User: A phenylalanine sits on a strand at this site, with leucines and isoleucines nearby. The target is a LysR substrate-binding domain-containing protein from Bacillales, possibly just one domain of it.

Target sequence: MKWEEKLSRWLGTQIEVHIEDQAGLDPIAPPKKMKLEKIRISEDQDFMQMYMSEHQFLAIPLRGEEHTSLISSEHGTILRSADIAAQLVYKVHFGF

Starting minibinder: SEEEIEAHKFLALLGPGGPGGLQAPDLKENVEEFFERSPAARGAIDEIIRLVEEKIARPDLPPEARAEYKRIREILLELRARQ

Modelled complex:
């Protein structure tokens, strides 16, 4: 299953990216709000590149199915991805 | 180890595609602050440089990302020289 296809419905919408420590309790950087212009998967398949313009992107790690999941609820959809080596958790909020 | 974790955290947060990288006009200040706040990162500066050099050496790296890693490498070399 291609992540680009799973997330294509959100192209052109505002998203919000949160980066937290491995416990998901402490933010590491302020949340980043951006318009999702396009999505690319890096050539090594290790990152999802979420573009906010032609050349600028945020890289979301892809570390395998057990570390990357898409969670939907009545309050919106969240892509959760853990970077174990860095002990970081990324949460991308859609449809909020 | 703590040092290895901090080295990977540096790459994730300050490298291309990170919140402190391509979108941050004050990359040097962000790198300096990372090292100021993290004794483990200061102990790992040689490992961080090595990882950055590995990224620069990749043949399939987009030119913008390679340029950003080269900027990061120059900042790191300057910081190492000052310790």
């Amino acid at each position: 299953m291609k992540w680009e296809e799973k997330l294509s419905r959100w192209l052109g919408t505002q998203i919000e990216v949160h980066i937290e420590d491995q416990a998901g309790l402490d933010p590491i950087a302020p949340p980043k709000k951006m318009k999702l212009e396009k999505i690319r998967i890096s050539e090594d398949q290790d990152f999802m590149q979420m573009y906010m313009s032609e050349h600028q992107f945020l890289a979301i790690p892809l570390r395998g199915e057990e570390h990357t999941s898409l969670i939907s609820s009545e309050h919106g959809t969240i892509l959760r991805s853990a970077d174990i080596a860095a002990q970081l958790v990324y949460k991308v909020h859609f449809g909020f | 180890s703590e040092e290895e974790i901090e080295a990977h955290k540096f790459l994730a947060l300050l490298g291309p595609g990170g919140p402190g990288g391509l979108q941050a006009p004050d990359l040097k200040e962000n790198v300096e602050e990372f090292f100021e706040r993290s004794p483990a990162a200061r102990g790992a500066i040689d490992e961080i440089i090595r990882l950055v050099e590995e990224k620069i050496a990749r043949p399939d790296l987009p030119p913008e990302a390679r340029a950003e890693y080269k900027r990061i490498r120059e900042i790191l070399l300057e910081l190492r020289a000052r310790q």

How do the two meet?

Reply: The binder's first helix lies against target A85 through L88, and the following loop reaches the strand bearing that phenylalanine, F57. All structures here are models, so every effect on binding is a prediction rather than a measurement. Each mutant changes the binder and is compared with the reference, the best design so far.

User: What does A12V+L22Y do?

Reply: Predicted binding is weaker. In the first helix, V12 packs against target L88 and Y90, which alanine only grazes. But the loop's Y22 loses leucine's contact with target F57, and binder R58 stops packing against target D44. These losses may outweigh the gain.

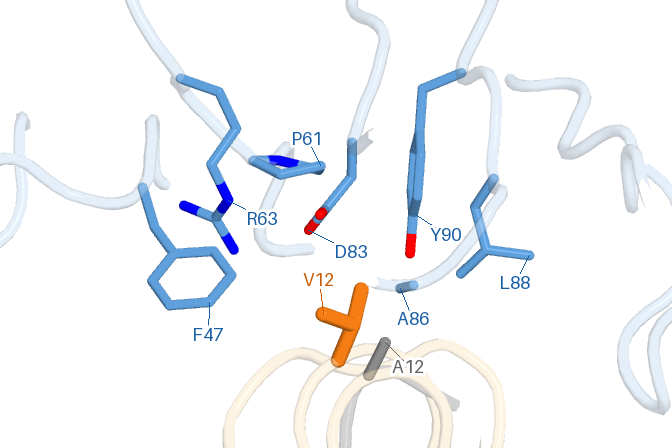
A12V near target D83, L88 and Y90, with the old side chain gray, the new one orange and target residues blue. The close-ups each come from a single predicted structure, whose polar contacts are dashed; the text counts only contacts that most of the models share.

User: And L13Q+Q23E?

Reply: Predicted affinity is much lower, and no reliable pose emerges. In the reference, helix residue L13 nestles against target I19, I28 and L88, while loop residue Q23 just brushes target M52. A polar glutamine probably suits that greasy patch poorly, though this pair cannot separate the changes.

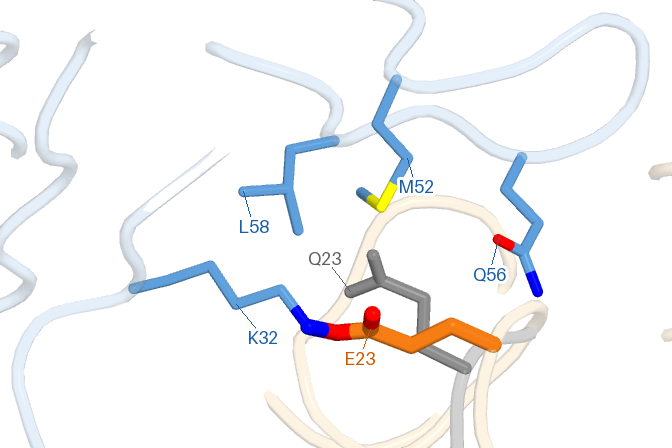
Q23E with target K32, M52, Q56 and L58.

User: How does D60R+E64N fare?

Reply: Predicted binding is about the same. Binder D60, in a loop, sits near the like-charged target E43, but arginine there makes only glancing contact. In the fourth helix, N64 loses a faint touch on target H55. Removing the apparent repulsion brings no evident benefit in this pair.

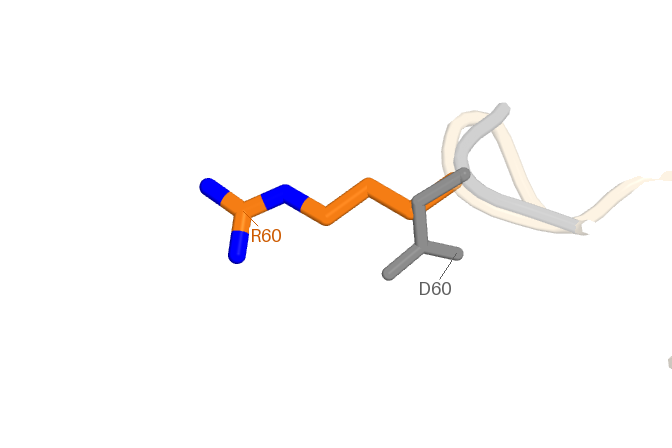
D60R, with the old binder laid onto the new pose and no target residue near enough to draw.

User: What about L13M+G17W?

Reply: This mutant has far lower predicted affinity and no dependable pose. Besides replacing the leucine, it alters the loop glycine whose backbone hydrogen-bonds to the backbone of target A59. Such close approach may leave no room for tryptophan, but either change could be responsible.

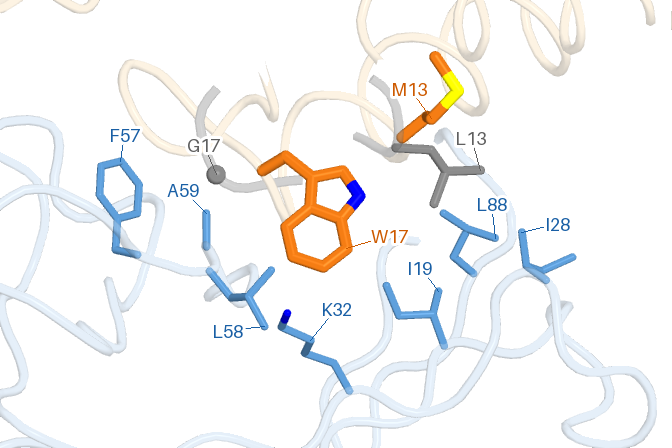
L13M+G17W laid onto the earlier pose, with target I19, I28, F57, A59 and L88.

User: What happens with A12F+G17R?

Reply: Predicted binding is much weaker, with the binder's placement uncertain. Large side chains replace both an alanine skimming target D83, L88 and Y90 and the glycine bonded to target A59. Crowding at either spot is plausible.

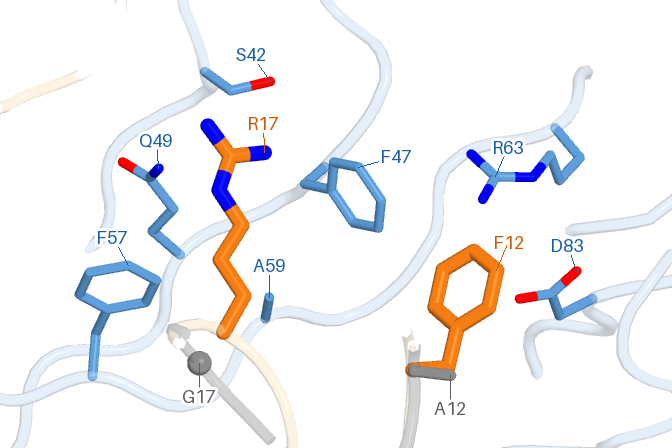
A12F+G17R laid onto the earlier pose, with target F47, F57, A59 and D83.

User: And L13Q alone?

Reply: Predicted affinity is far lower, and the model finds no convincing pose. This change is therefore damaging even without Q23E. Target I19, I28 and L88 offer hydrocarbon surfaces that suit leucine, and would likely leave a glutamine amide short of hydrogen-bond partners.

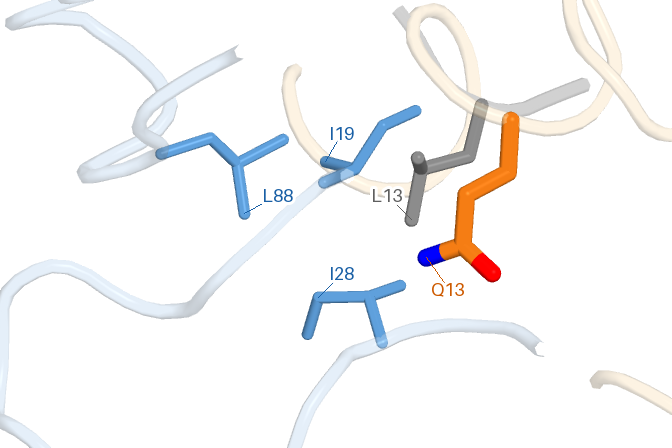
L13Q with target I19, I28 and L88.

User: What comes of G17Y+G18W?

Reply: Much weaker predicted binding, without a trustworthy pose. In the reference, G17 bonds to target A59 and G18 lightly touches target L58. Two aromatic rings could obstruct this approach or restrict backbone shapes that glycine allows.

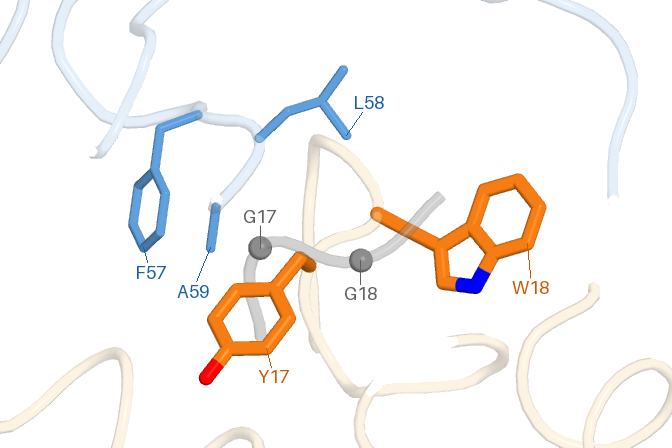
G17Y+G18W laid onto the earlier pose, with target F57, L58 and A59.

User: What does E36K do?

Reply: Predicted affinity is essentially unchanged. Neither glutamate nor lysine at this position in the second helix keeps contact with the target, which probably explains why reversing the charge matters so little.

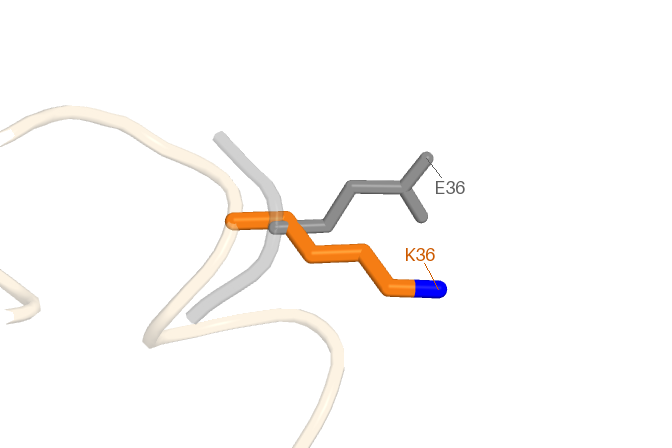
E36K, with no target residue near enough to draw.

User: How about L13V+L22P?

Reply: The pair gives weaker predicted binding. The shorter V13 still reaches target I28 but loses target I19 and L88, and P22 gives up the contact with target F57. Both changes remove packing, so both may contribute.

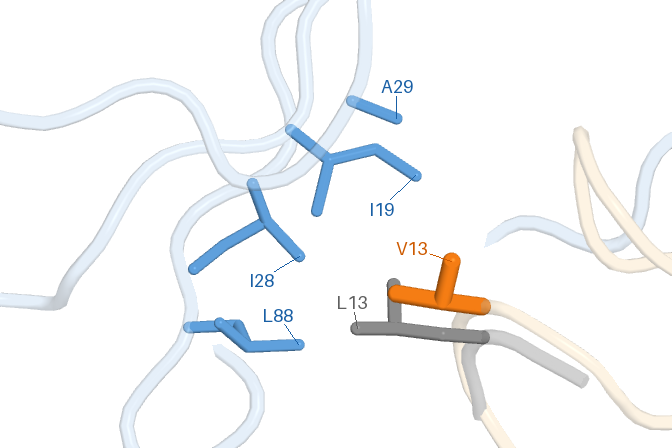
L13V with target I19, I28, A29 and L88.

User: And K9V+E64D?

Reply: Predicted affinity is much lower, and the pose is unresolved. Binder K9 normally rests against target A86 and L88, whereas E64 scarcely meets target H55. Valine is shorter and less comfortable in a helix, making K9V the likelier cause, though it is not isolated.

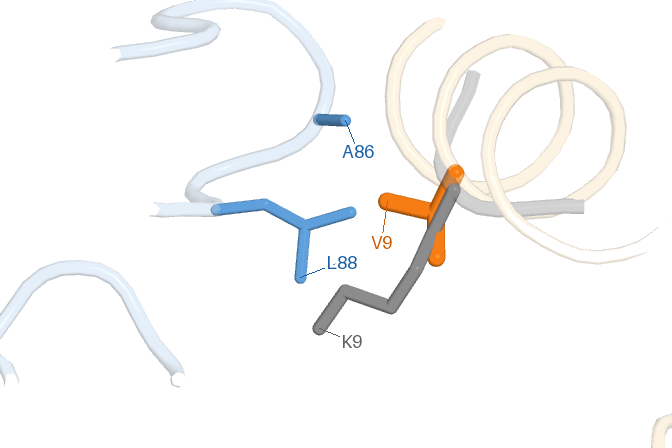
K9V laid onto the earlier pose, with target A86 and L88.

User: What about P19I+L22Q?

Reply: Predicted binding is stronger, so this mutant replaces the starting design as the reference. Binder P19 packs against target I19 and A29, while the new isoleucine keeps only target I19. Q22 trades leucine's packing on target F57 for light contact with Q56 and F57. These contacts do not explain the gain, and neither change can be credited alone.

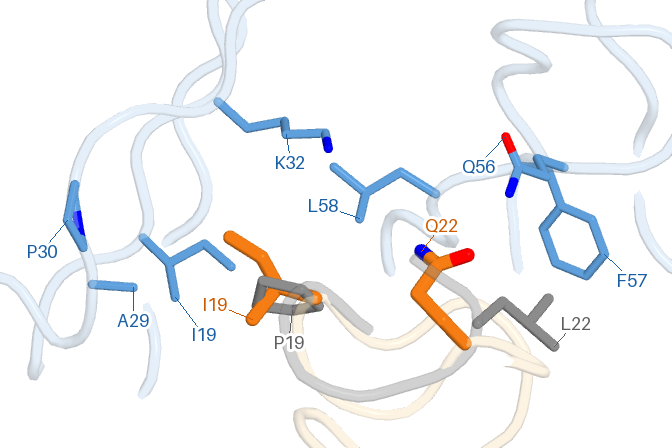
P19I+L22Q with target I19, A29, Q56 and F57.

User: How does G20L fare?

Reply: Predicted affinity is higher, and the change carries forward. Glycine here has no lasting target contact, and leucine only grazes target I28 and A29. However, binder I19 now packs against target A29, and binder Q22 hydrogen-bonds to the backbone of target F57. Leucine may help by settling the loop so its neighbors fit better.

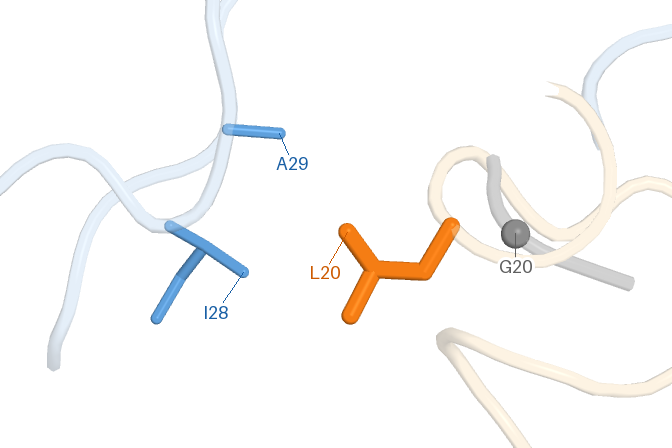
G20L with target I28 and A29.

User: What happens with P16V+G17P?

Reply: Predicted binding is far weaker, and the pose shifts. V16 packs against target I19, where proline only skims target F57 and A59. P17 rests on target L58, and the backbone bond to target A59 passes to binder G15. Binder I19 loses target I19, and binder R58 loses its packing on target D44. Proline lacks a backbone NH and is rigid, which may force the loop out of register.

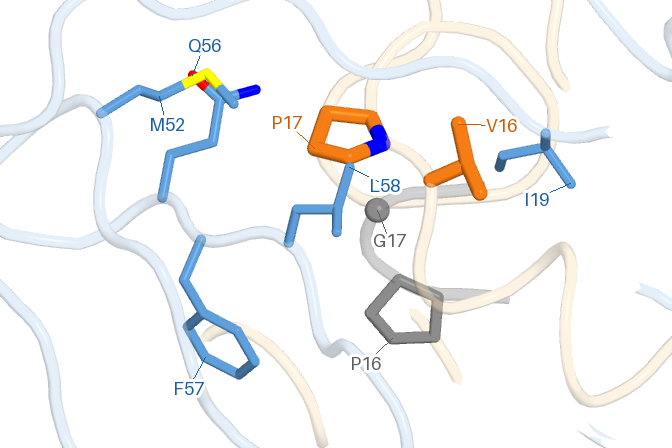
P16V+G17P with target I19, F57 and L58, the old binder laid onto the new pose.

User: And E6M+L61T?

Reply: This mutant has higher predicted affinity and becomes the reference. In the first helix, M6 packs against target L25, where glutamate makes no steady contact. Binder K9 gains hydrogen bonds to the backbone of target L25 and P27, and binder I19 reaches target L58. In exchange, binder K9, L13 and I19 lose packing on target A86, I28 and A29, respectively. Loop position 61 has no stable contact before or after, so methionine's hydrophobic reach is the likelier explanation, though it is not tested alone.

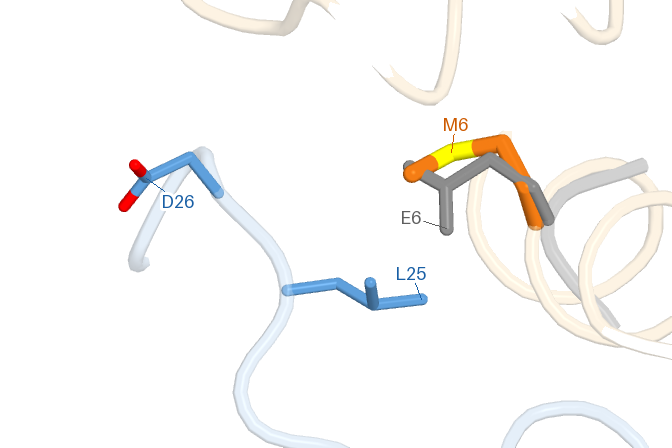
E6M with target L25 and D26.

User: What does E4W+S38L do?

Reply: Predicted binding is weaker. W4 packs against target A85, which glutamate only brushes. In a loop, L38 meets target L25 but gives up serine's packing and backbone hydrogen bond with target D26. Binder M6 loses target L25, and binder K9 swaps its bonds to target L25 and P27 for one to the A86 backbone. Although binder I19 regains target A29, the disturbed grip on the target's loop probably costs more.

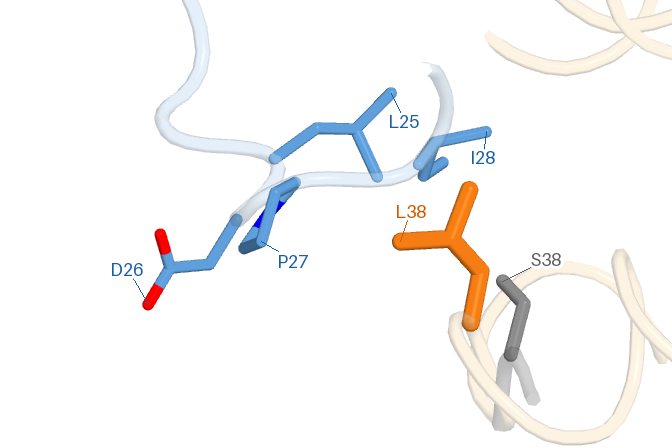
S38L with target L25, D26, P27 and I28.

User: What about Q22V+R58K?

Reply: Predicted affinity is lower. V22 packs against target M52, but its side chain cannot replace glutamine's hydrogen bond to the target F57 backbone. K58 loses arginine's salt bridge, which in this reference is with target D46. Binder Q23 gains contact with target K32, while binder R37 lets go of target P27 and I28. The lost polar contacts plausibly dominate.

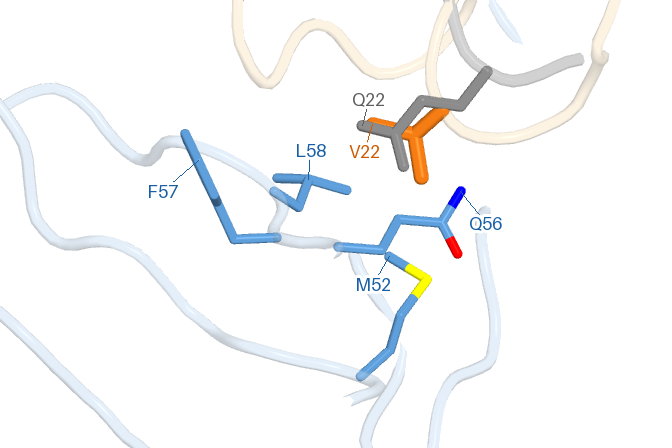
Q22V with target M52, Q56, F57 and L58.

User: Which design is best overall?

Reply: The one carrying E6M+P19I+G20L+L22Q+L61T. Its predicted binding is much stronger than the starting design's, and its interface is modeled with confidence.

Final sequence: SEEEIMAHKFLALLGPGGILGQQAPDLKENVEEFFERSPAARGAIDEIIRLVEEKIARPDTPPEARAEYKRIREILLELRARQ

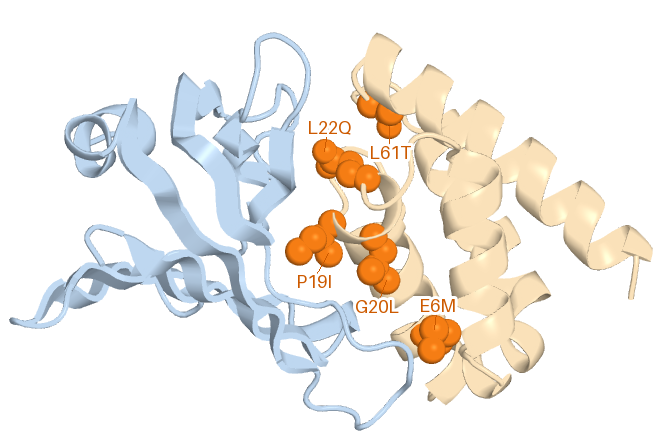
The final complex, with the target pale blue, the binder pale orange and side chains differing from the start as orange spheres.

User: So what does this target want from a binder?

Reply: The predictions favor hydrophobic packing bordered by hydrogen bonds to the target's backbone. In the first helix, that means leucine at 13 against target I19 and L88, and methionine at 6 against target L25. Lysine at 9 bonds to the backbone of target L25 and P27 and forms a salt bridge with D21. Binder I5 and H8 cover target A85 through Q87.

In the following loop, they favor glycine at 17 beside target A59, aliphatic residues at 19 and 20 against target I19, L58 and A29, and glutamine at 22 for the target F57 backbone. Farther along, binder F34, R37 and S38 hold target D26 through I28, and binder R58 pairs with target D46.

The predictions argue most directly against glutamine at 13. With less certainty, because the changes come in pairs, they also disfavor bulk or proline at 17, valine at 9, and hydrophobic replacements that sacrifice the hydrogen bonds at 22 and 38.